Designing a minibinder against Symbiodinium BPM6

A phenylalanine on a helix of the target, the BPM6 protein from Symbiodinium, sits at the heart of this site, surrounded by hydrophobic side chains of a 76-residue minibinder. Nearby, the target offers leucines, tyrosines and several charged residues.

The target sequence, possibly a single domain of the protein: MQEAKSKVIMIEDCGAATFKAFLKFLYTDELPAFDDLAAEPPSPALKQDGSRHTSQMEALWAVSHKYQVERLQRWCEAQLCKQLSAEQVCSILRQAHVFEATQLEKACLSYIKDNAAEVLKLQAYADLISKWPEVALKIHLFSTGVSDGEAAAIVQARKVRRLEDGTEKTS

The starting binder: QKEKKYFRLILKIIKLAIILFALDGTIASAYIRPNPKGDALIVKVRFNSGEEVYEEIPYKLLMERAKRIVEELEKQ

A model of the two together, with the target as the first chain:
Amino acid sequence: MQEAKSKVIMIEDCGAATFKAFLKFLYTDELPAFDDLAAEPPSPALKQDGSRHTSQMEALWAVSHKYQVERLQRWCEAQLCKQLSAEQVCSILRQAHVFEATQLEKACLSYIKDNAAEVLKLQAYADLISKWPEVALKIHLFSTGVSDGEAAAIVQARKVRRLEDGTEKTS
Amino acid sequence: QKEKKYFRLILKIIKLAIILFALDGTIASAYIRPNPKGDALIVKVRFNSGEEVYEEIPYKLLMERAKRIVEELEKQ
Repeated sequence: MQEAKSKVIMIEDCGAATFKAFLKFLYTDELPAFDDLAAEPPSPALKQDGSRHTSQMEALWAVSHKYQVERLQRWCEAQLCKQLSAEQVCSILRQAHVFEATQLEKACLSYIKDNAAEVLKLQAYADLISKWPEVALKIHLFSTGVSDGEAAAIVQARKVRRLEDGTEKTS
Repeated sequence: QKEKKYFRLILKIIKLAIILFALDGTIASAYIRPNPKGDALIVKVRFNSGEEVYEEIPYKLLMERAKRIVEELEKQ
């Protein structure tokens, strides 16, 4: 258990629909129907801290990653790519960075680039930039046209240098 | 016999899924029993939210899944 566990999503909204989909996949090896996940009962309002609730697709994604159910995880990532929204993209990008889900990460970066006017004014974006400097750097590098490979190398190099120095500050 | 081993494998996997979700603090109770006819497994899970999952899973599907899992492991 670490104080920096903000890199790991807590599965607080993982409920009955997520468990049912996960269980059914385990015994059928059949991917779920997207609409079944979206039809969950009404949930409470926003969380106490003002953040939005995790969607059922995001919850299934996190569970599949946590328990290493690779085929289900890749399916969730593909569905999330298709359904990005301005309200969700920052949280999904952060989690894709943590899970090293490169296809979904790229889709999120592309979405932010293409929808900057809406996304950049959201509180979720401000929170993302302040709390996750490596992700903020990825957004800037992607938006300026730096290749995926070069951007990943730059982000990794700055992460290593910062950890080794302990005093270096980056934007 | 082989079918009993396959059934025990898939049953352990289902129980593991329940335990994993219980460790995350989401499950209040769980119930796994044969149905009255003896041809399916009832899995009933009540969550702390008050939501419930009820699945009646034919043994045929469980056996087919377990068989595929074993076959996949042997290909490694």

Every structure and outcome here comes from computer prediction, and none has been measured. All changes are in the binder, and each variant is built on and compared with the best design so far.

Variant 1 combines F47M and S49N. The binder's Phe47, on its second strand, rests on target Gly15, Ala16 and Phe19, while Ser49, in a loop, has no lasting contact. Predicted binding is much stronger, and both changes are kept. Met47 covers the same residues, and Asn49 grazes target Cys14 and Gly15. Binder Ile27 now reaches Phe19, and binder Glu51 hydrogen-bonds to the Ala16 backbone. Flexible methionine may let the binder settle closer than a rigid ring does, though neither change is tested alone.

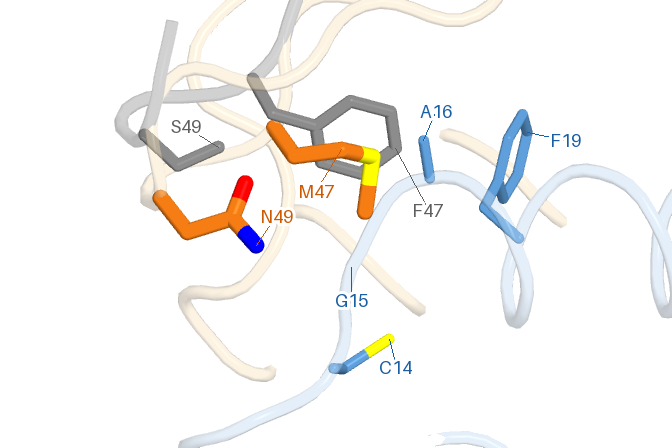
F47M and S49N beside target Cys14, Gly15, Ala16 and Phe19, with old side chains in gray, new ones in orange and target residues in blue. The close-ups each come from a single predicted structure, whose polar contacts are dashed; the description keeps to bonds found in a majority of the models.

Variant 2 makes V45A and V53M on neighboring strands. Both valines touch target Phe19, and Val53 also meets Ala16 and Lys20. Predicted binding hardly moves, so neither change is adopted. Ala45 only brushes Phe19, while Met53 keeps the valine's partners. The longer side chain may compensate for the shorter one.

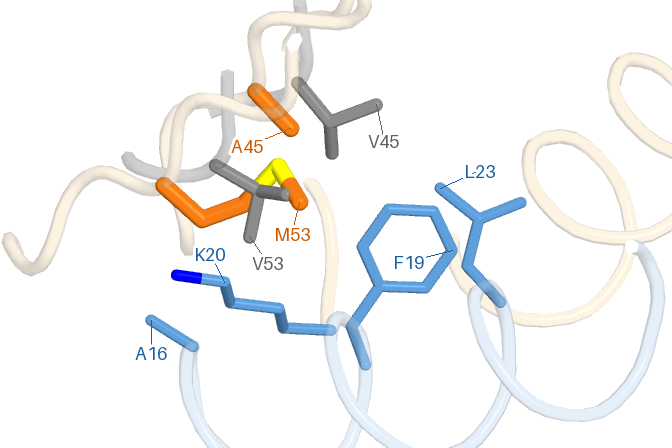
V53M and V45A with target Ala16, Phe19, Lys20 and Leu23.

Variant 3 carries V43W and I57L. The binder's Val43, on the second strand, lies against target Leu23, and Ile57, on the third, against Tyr27. The pair is computed to be highly unfavorable and is dropped. Each new side chain touches both target residues, but the binder's first helix loses contacts with target Cys14 and Phe22 and a hydrogen bond to Tyr67. Added bulk here may lever that helix out of place.

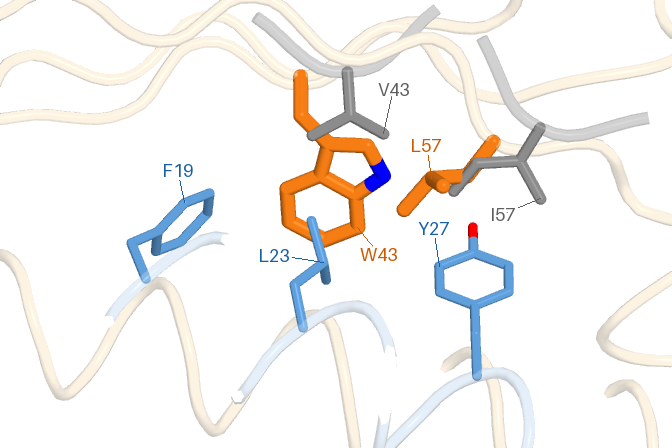
V43W and I57L with target Phe19, Leu23 and Tyr27.

Variant 4 brings together T26N, E55F and R65F. The binder's loop residue Thr26 touches target Cys14. Glu55, on the third strand, lies along target Lys20 and Leu23, forming a salt bridge with Lys20 and a hydrogen bond with Tyr27. Arg65, on the second helix, hydrogen-bonds to the target's Leu26 backbone, leans on Tyr27 and pairs with Asp29. Predicted binding is far weaker, and the variant is discarded. No reliable complex emerges. Removing both salt bridges is a plausible cause, but the changes cannot be separated.

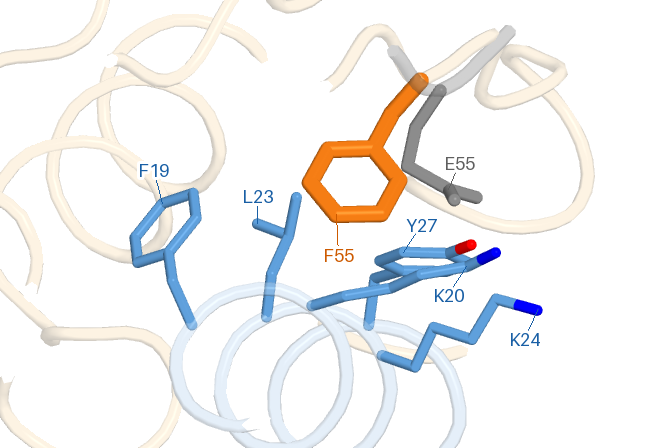
E55F near target Phe19, Lys20, Leu23, Lys24 and Tyr27, with the variant overlaid on the earlier design's pose.

Variant 5 introduces V43H, E55I and I57Q, at the strand positions facing target Lys20, Leu23 and Tyr27. The predicted effect is neutral, and the best design so far stands. Ile55 gives up glutamate's polar bonds but lies against target Phe19, Lys20 and Leu23. His43 supplies a hydrogen bond to Tyr27, which Gln57 still touches. The Lys20 salt bridge thus seems replaceable when other contacts make up for it.

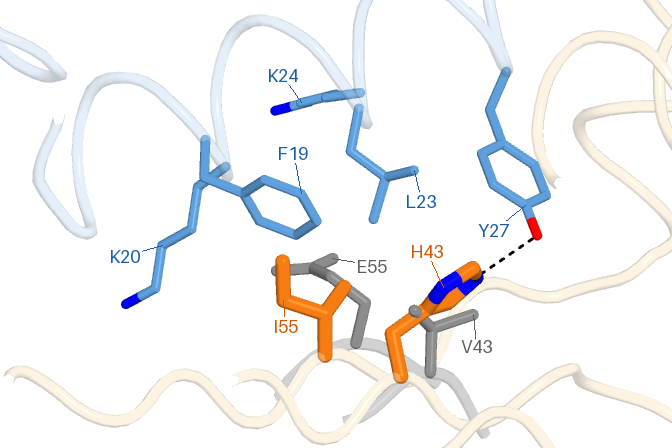
E55I and V43H with target Phe19, Lys20, Leu23, Lys24 and Tyr27.

Variant 6 pairs E55A with I57K, replacing the glutamate bonded to target Lys20 and Tyr27 and the isoleucine resting on Tyr27. The predicted effect is strongly negative, so both are rejected. The binder cannot be placed with confidence. Alanine offers neither glutamate's bonds nor isoleucine's packing, and the new lysine may be repelled by target Lys20 and Lys24.

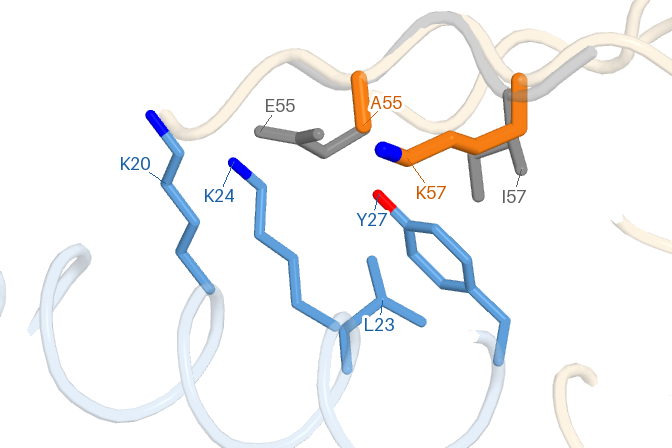
E55A and I57K near target Lys20, Leu23, Lys24 and Tyr27, superimposed on the earlier design's pose.

Variant 7 is E64D, at a second-helix position with no persistent target contact. Predicted binding is essentially unchanged, and Glu64 stays. Asp64 also makes no lasting contact, so shortening this side chain probably matters little to the interface.

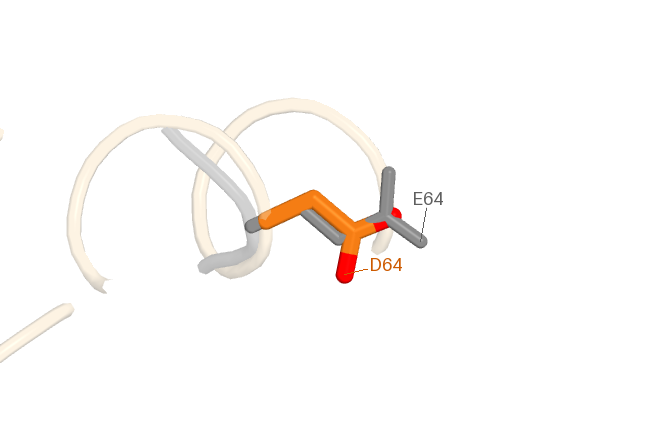
E64D, with no target residue near enough to draw.

Variant 8 is R65W, which replaces the arginine linking the second helix to target Leu26, Tyr27 and Asp29. Binding is predicted to be much weaker, and arginine is retained. The modelled complex has no dependable arrangement. This single change shows that the position matters, probably because tryptophan cannot reproduce arginine's charge pairing and flexible reach to the target backbone.

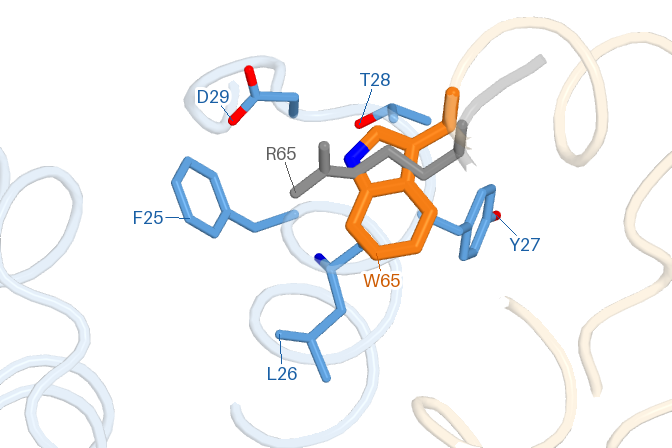
R65W with target Phe25, Leu26, Tyr27, Thr28 and Asp29.

Variant 9 shortens side chains through I10V, E51D and I57V. The binder's Ile10, on the first helix, grazes target Leu26; Glu51, on the third strand, hydrogen-bonds to the Ala16 backbone; and Ile57 touches Tyr27. The combination is computed to be very unfavorable and is set aside. Val10 skims Tyr27, and Val57 still touches it. Asp51 keeps the hydrogen bond but sits near the like charge of target Glu40, while some packing on target Ala16, Lys20 and Tyr67 disappears. Repulsion and a looser fit could both contribute.

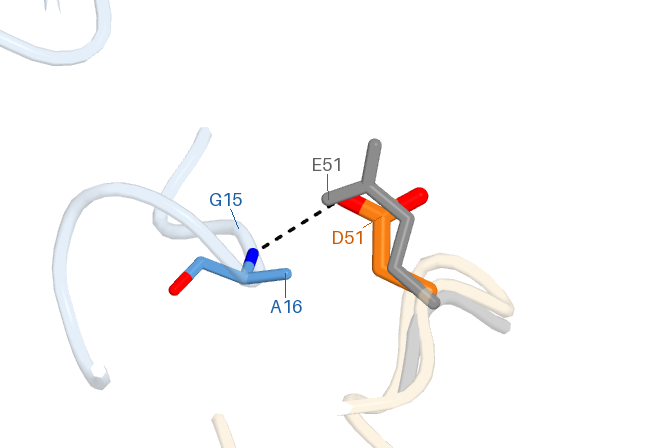
E51D with target Gly15 and Ala16.

Variant 10 is T26Y, in the loop after the first helix, where threonine touches only target Cys14. Predicted binding is stronger, and the change joins the best design so far. Tyr26 keeps that contact and extends to target Ile11 and Val63. Its ring likely covers hydrophobic surface beyond threonine's reach.

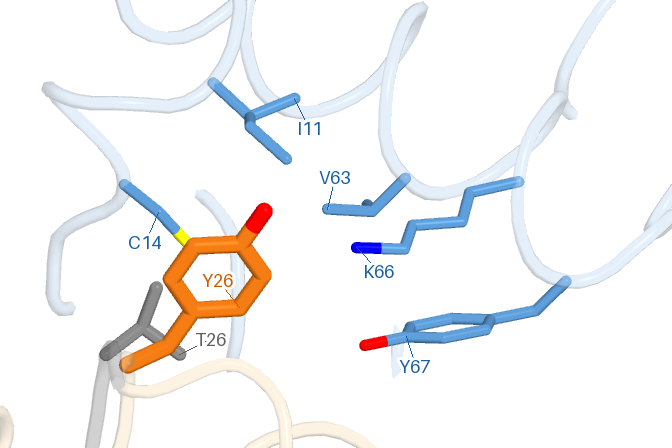
T26Y with target Ile11, Cys14, Val63, Lys66 and Tyr67.

Variant 11 combines F21E and R65F. The binder's Phe21, on the first helix, nestles among target Cys14, Phe19, Phe22, Val63 and Tyr67, while Arg65 bonds to Leu26 and Asp29. Predicted binding weakens sharply, and neither change survives. No trustworthy binding arrangement is found. Burying a charge in a hydrophobic pocket should be costly, but losing Arg65 might explain the result by itself.

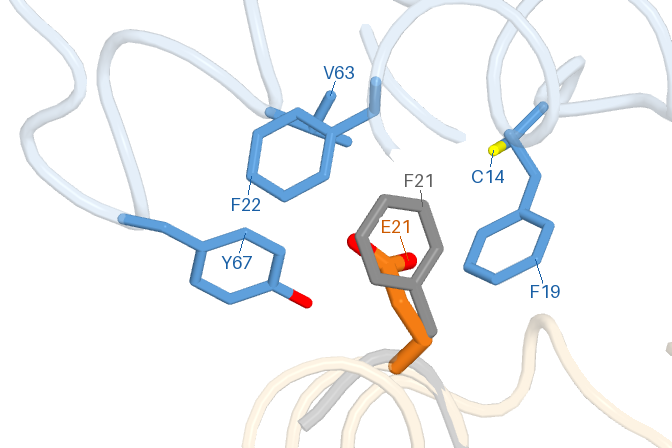
F21E among target Cys14, Phe19, Phe22, Val63 and Tyr67, laid over the earlier design's pose.

Variant 12 is E72K, reversing a second-helix charge that lies near the similarly negative target Asp29. The predicted effect is negligible, and the change is not taken up. Lys72 finds no stable partner, although binder Tyr26 gains a hydrogen bond to target Lys66. Any repulsion relieved appears to be minor.

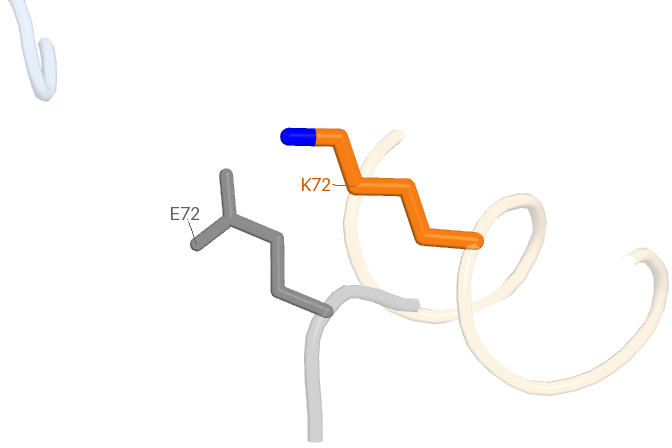
E72K, with the old binder overlaid on the new pose and no target residue close enough to show.

Variant 13 makes I14F and R65L. The binder's Ile14, on the first helix, touches target Leu23, and Arg65 engages Leu26, Tyr27 and Asp29. The predicted effect is heavily negative, leaving the best design so far in place. Phe14 touches Leu23 and Tyr27, while binder Val43 and Glu55 lose their packing on Leu23. Leu65 still meets Tyr27 and Asp29 but forms neither the salt bridge nor the hydrogen bond. That loss fits the other Arg65 replacements, though crowding by Phe14 may add to it.

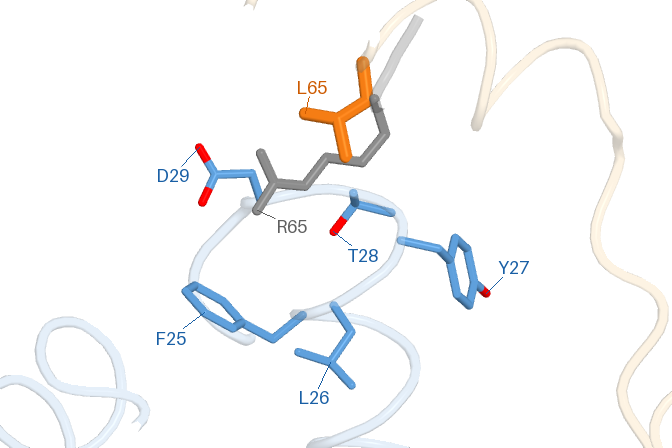
R65L with target Phe25, Leu26, Tyr27, Thr28 and Asp29.

Variant 14 carries L23R, E51M and E72K. The binder's own Leu23, on the first helix, has no regular target contact, Glu51 bonds to the target's Ala16 backbone, and Glu72 lies near Asp29. Binding is predicted to be stronger, and all three are carried forward. Met51 trades the hydrogen bond for packing on Ala16 and Glu40, while Arg23 and Lys72 make no lasting contact. Binder Tyr26 gains hydrogen bonds to target Glu12 and Lys66. Removing negative charge near Glu40 may help. E72K did little alone, but the credit cannot be assigned to either remaining change.

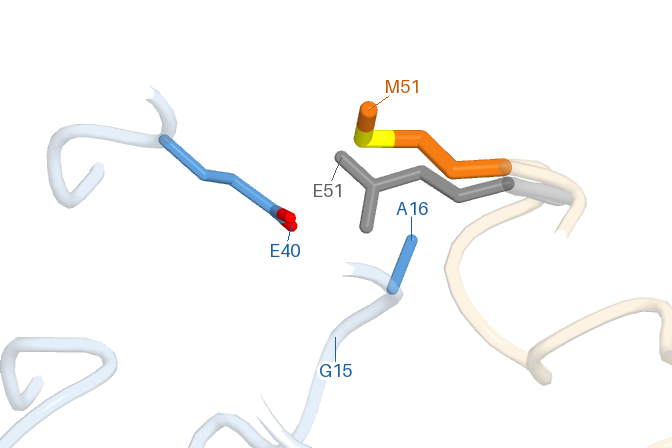
E51M with target Gly15, Ala16 and Glu40.

Variant 15 is M51N, replacing the methionine that lies against target Ala16 and Glu40. Predicted binding is about equal, so methionine remains. Asn51 exchanges that packing for a hydrogen bond to Glu40, suggesting that an uncharged side chain can serve here in either way.

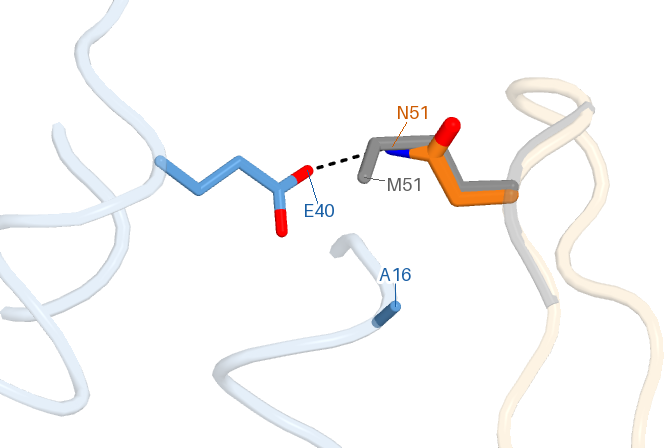
M51N with target Ala16 and Glu40.

The best design overall is variant 14, with L23R, T26Y, F47M, S49N, E51M and E72K relative to the start. Its predicted binding is much stronger than the starting binder's, and its interface is modelled with confidence.

The final binder: QKEKKYFRLILKIIKLAIILFARDGYIASAYIRPNPKGDALIVKVRMNNGMEVYEEIPYKLLMERAKRIVEKLEKQ

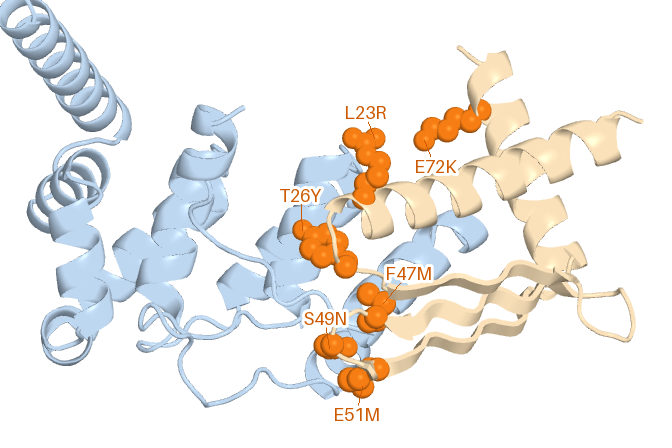
The whole final complex, with the target pale blue, the binder pale orange and side chains that differ from the start as orange spheres.

For this target, the predictions favor a hydrophobic center with polar anchors at its edges. Binder Phe21 fills the pocket between target Phe19, Phe22, Val63 and Tyr67, with Ile18, Ile27, Val45, Met47 and Val53 also covering Phe19. At one edge, binder Asp24 pairs with target Lys66, and tyrosine at position 26 adds both packing and hydrogen bonds. At the other, position 65 favors arginine for target Asp29 and the Leu26 backbone; every variant replacing it is predicted to bind much more weakly.

Position 55 suits glutamate, or isoleucine alongside His43 and Gln57. Near target Glu40, the predictions lean toward uncharged residues, such as Asn49 and methionine or asparagine at 51. With less certainty, since these changes come in groups, they argue against a charge at 21, aspartate at 51, alanine at 55 together with lysine at 57, and large rings at 14 or 43, where the binder already fits against target Leu23.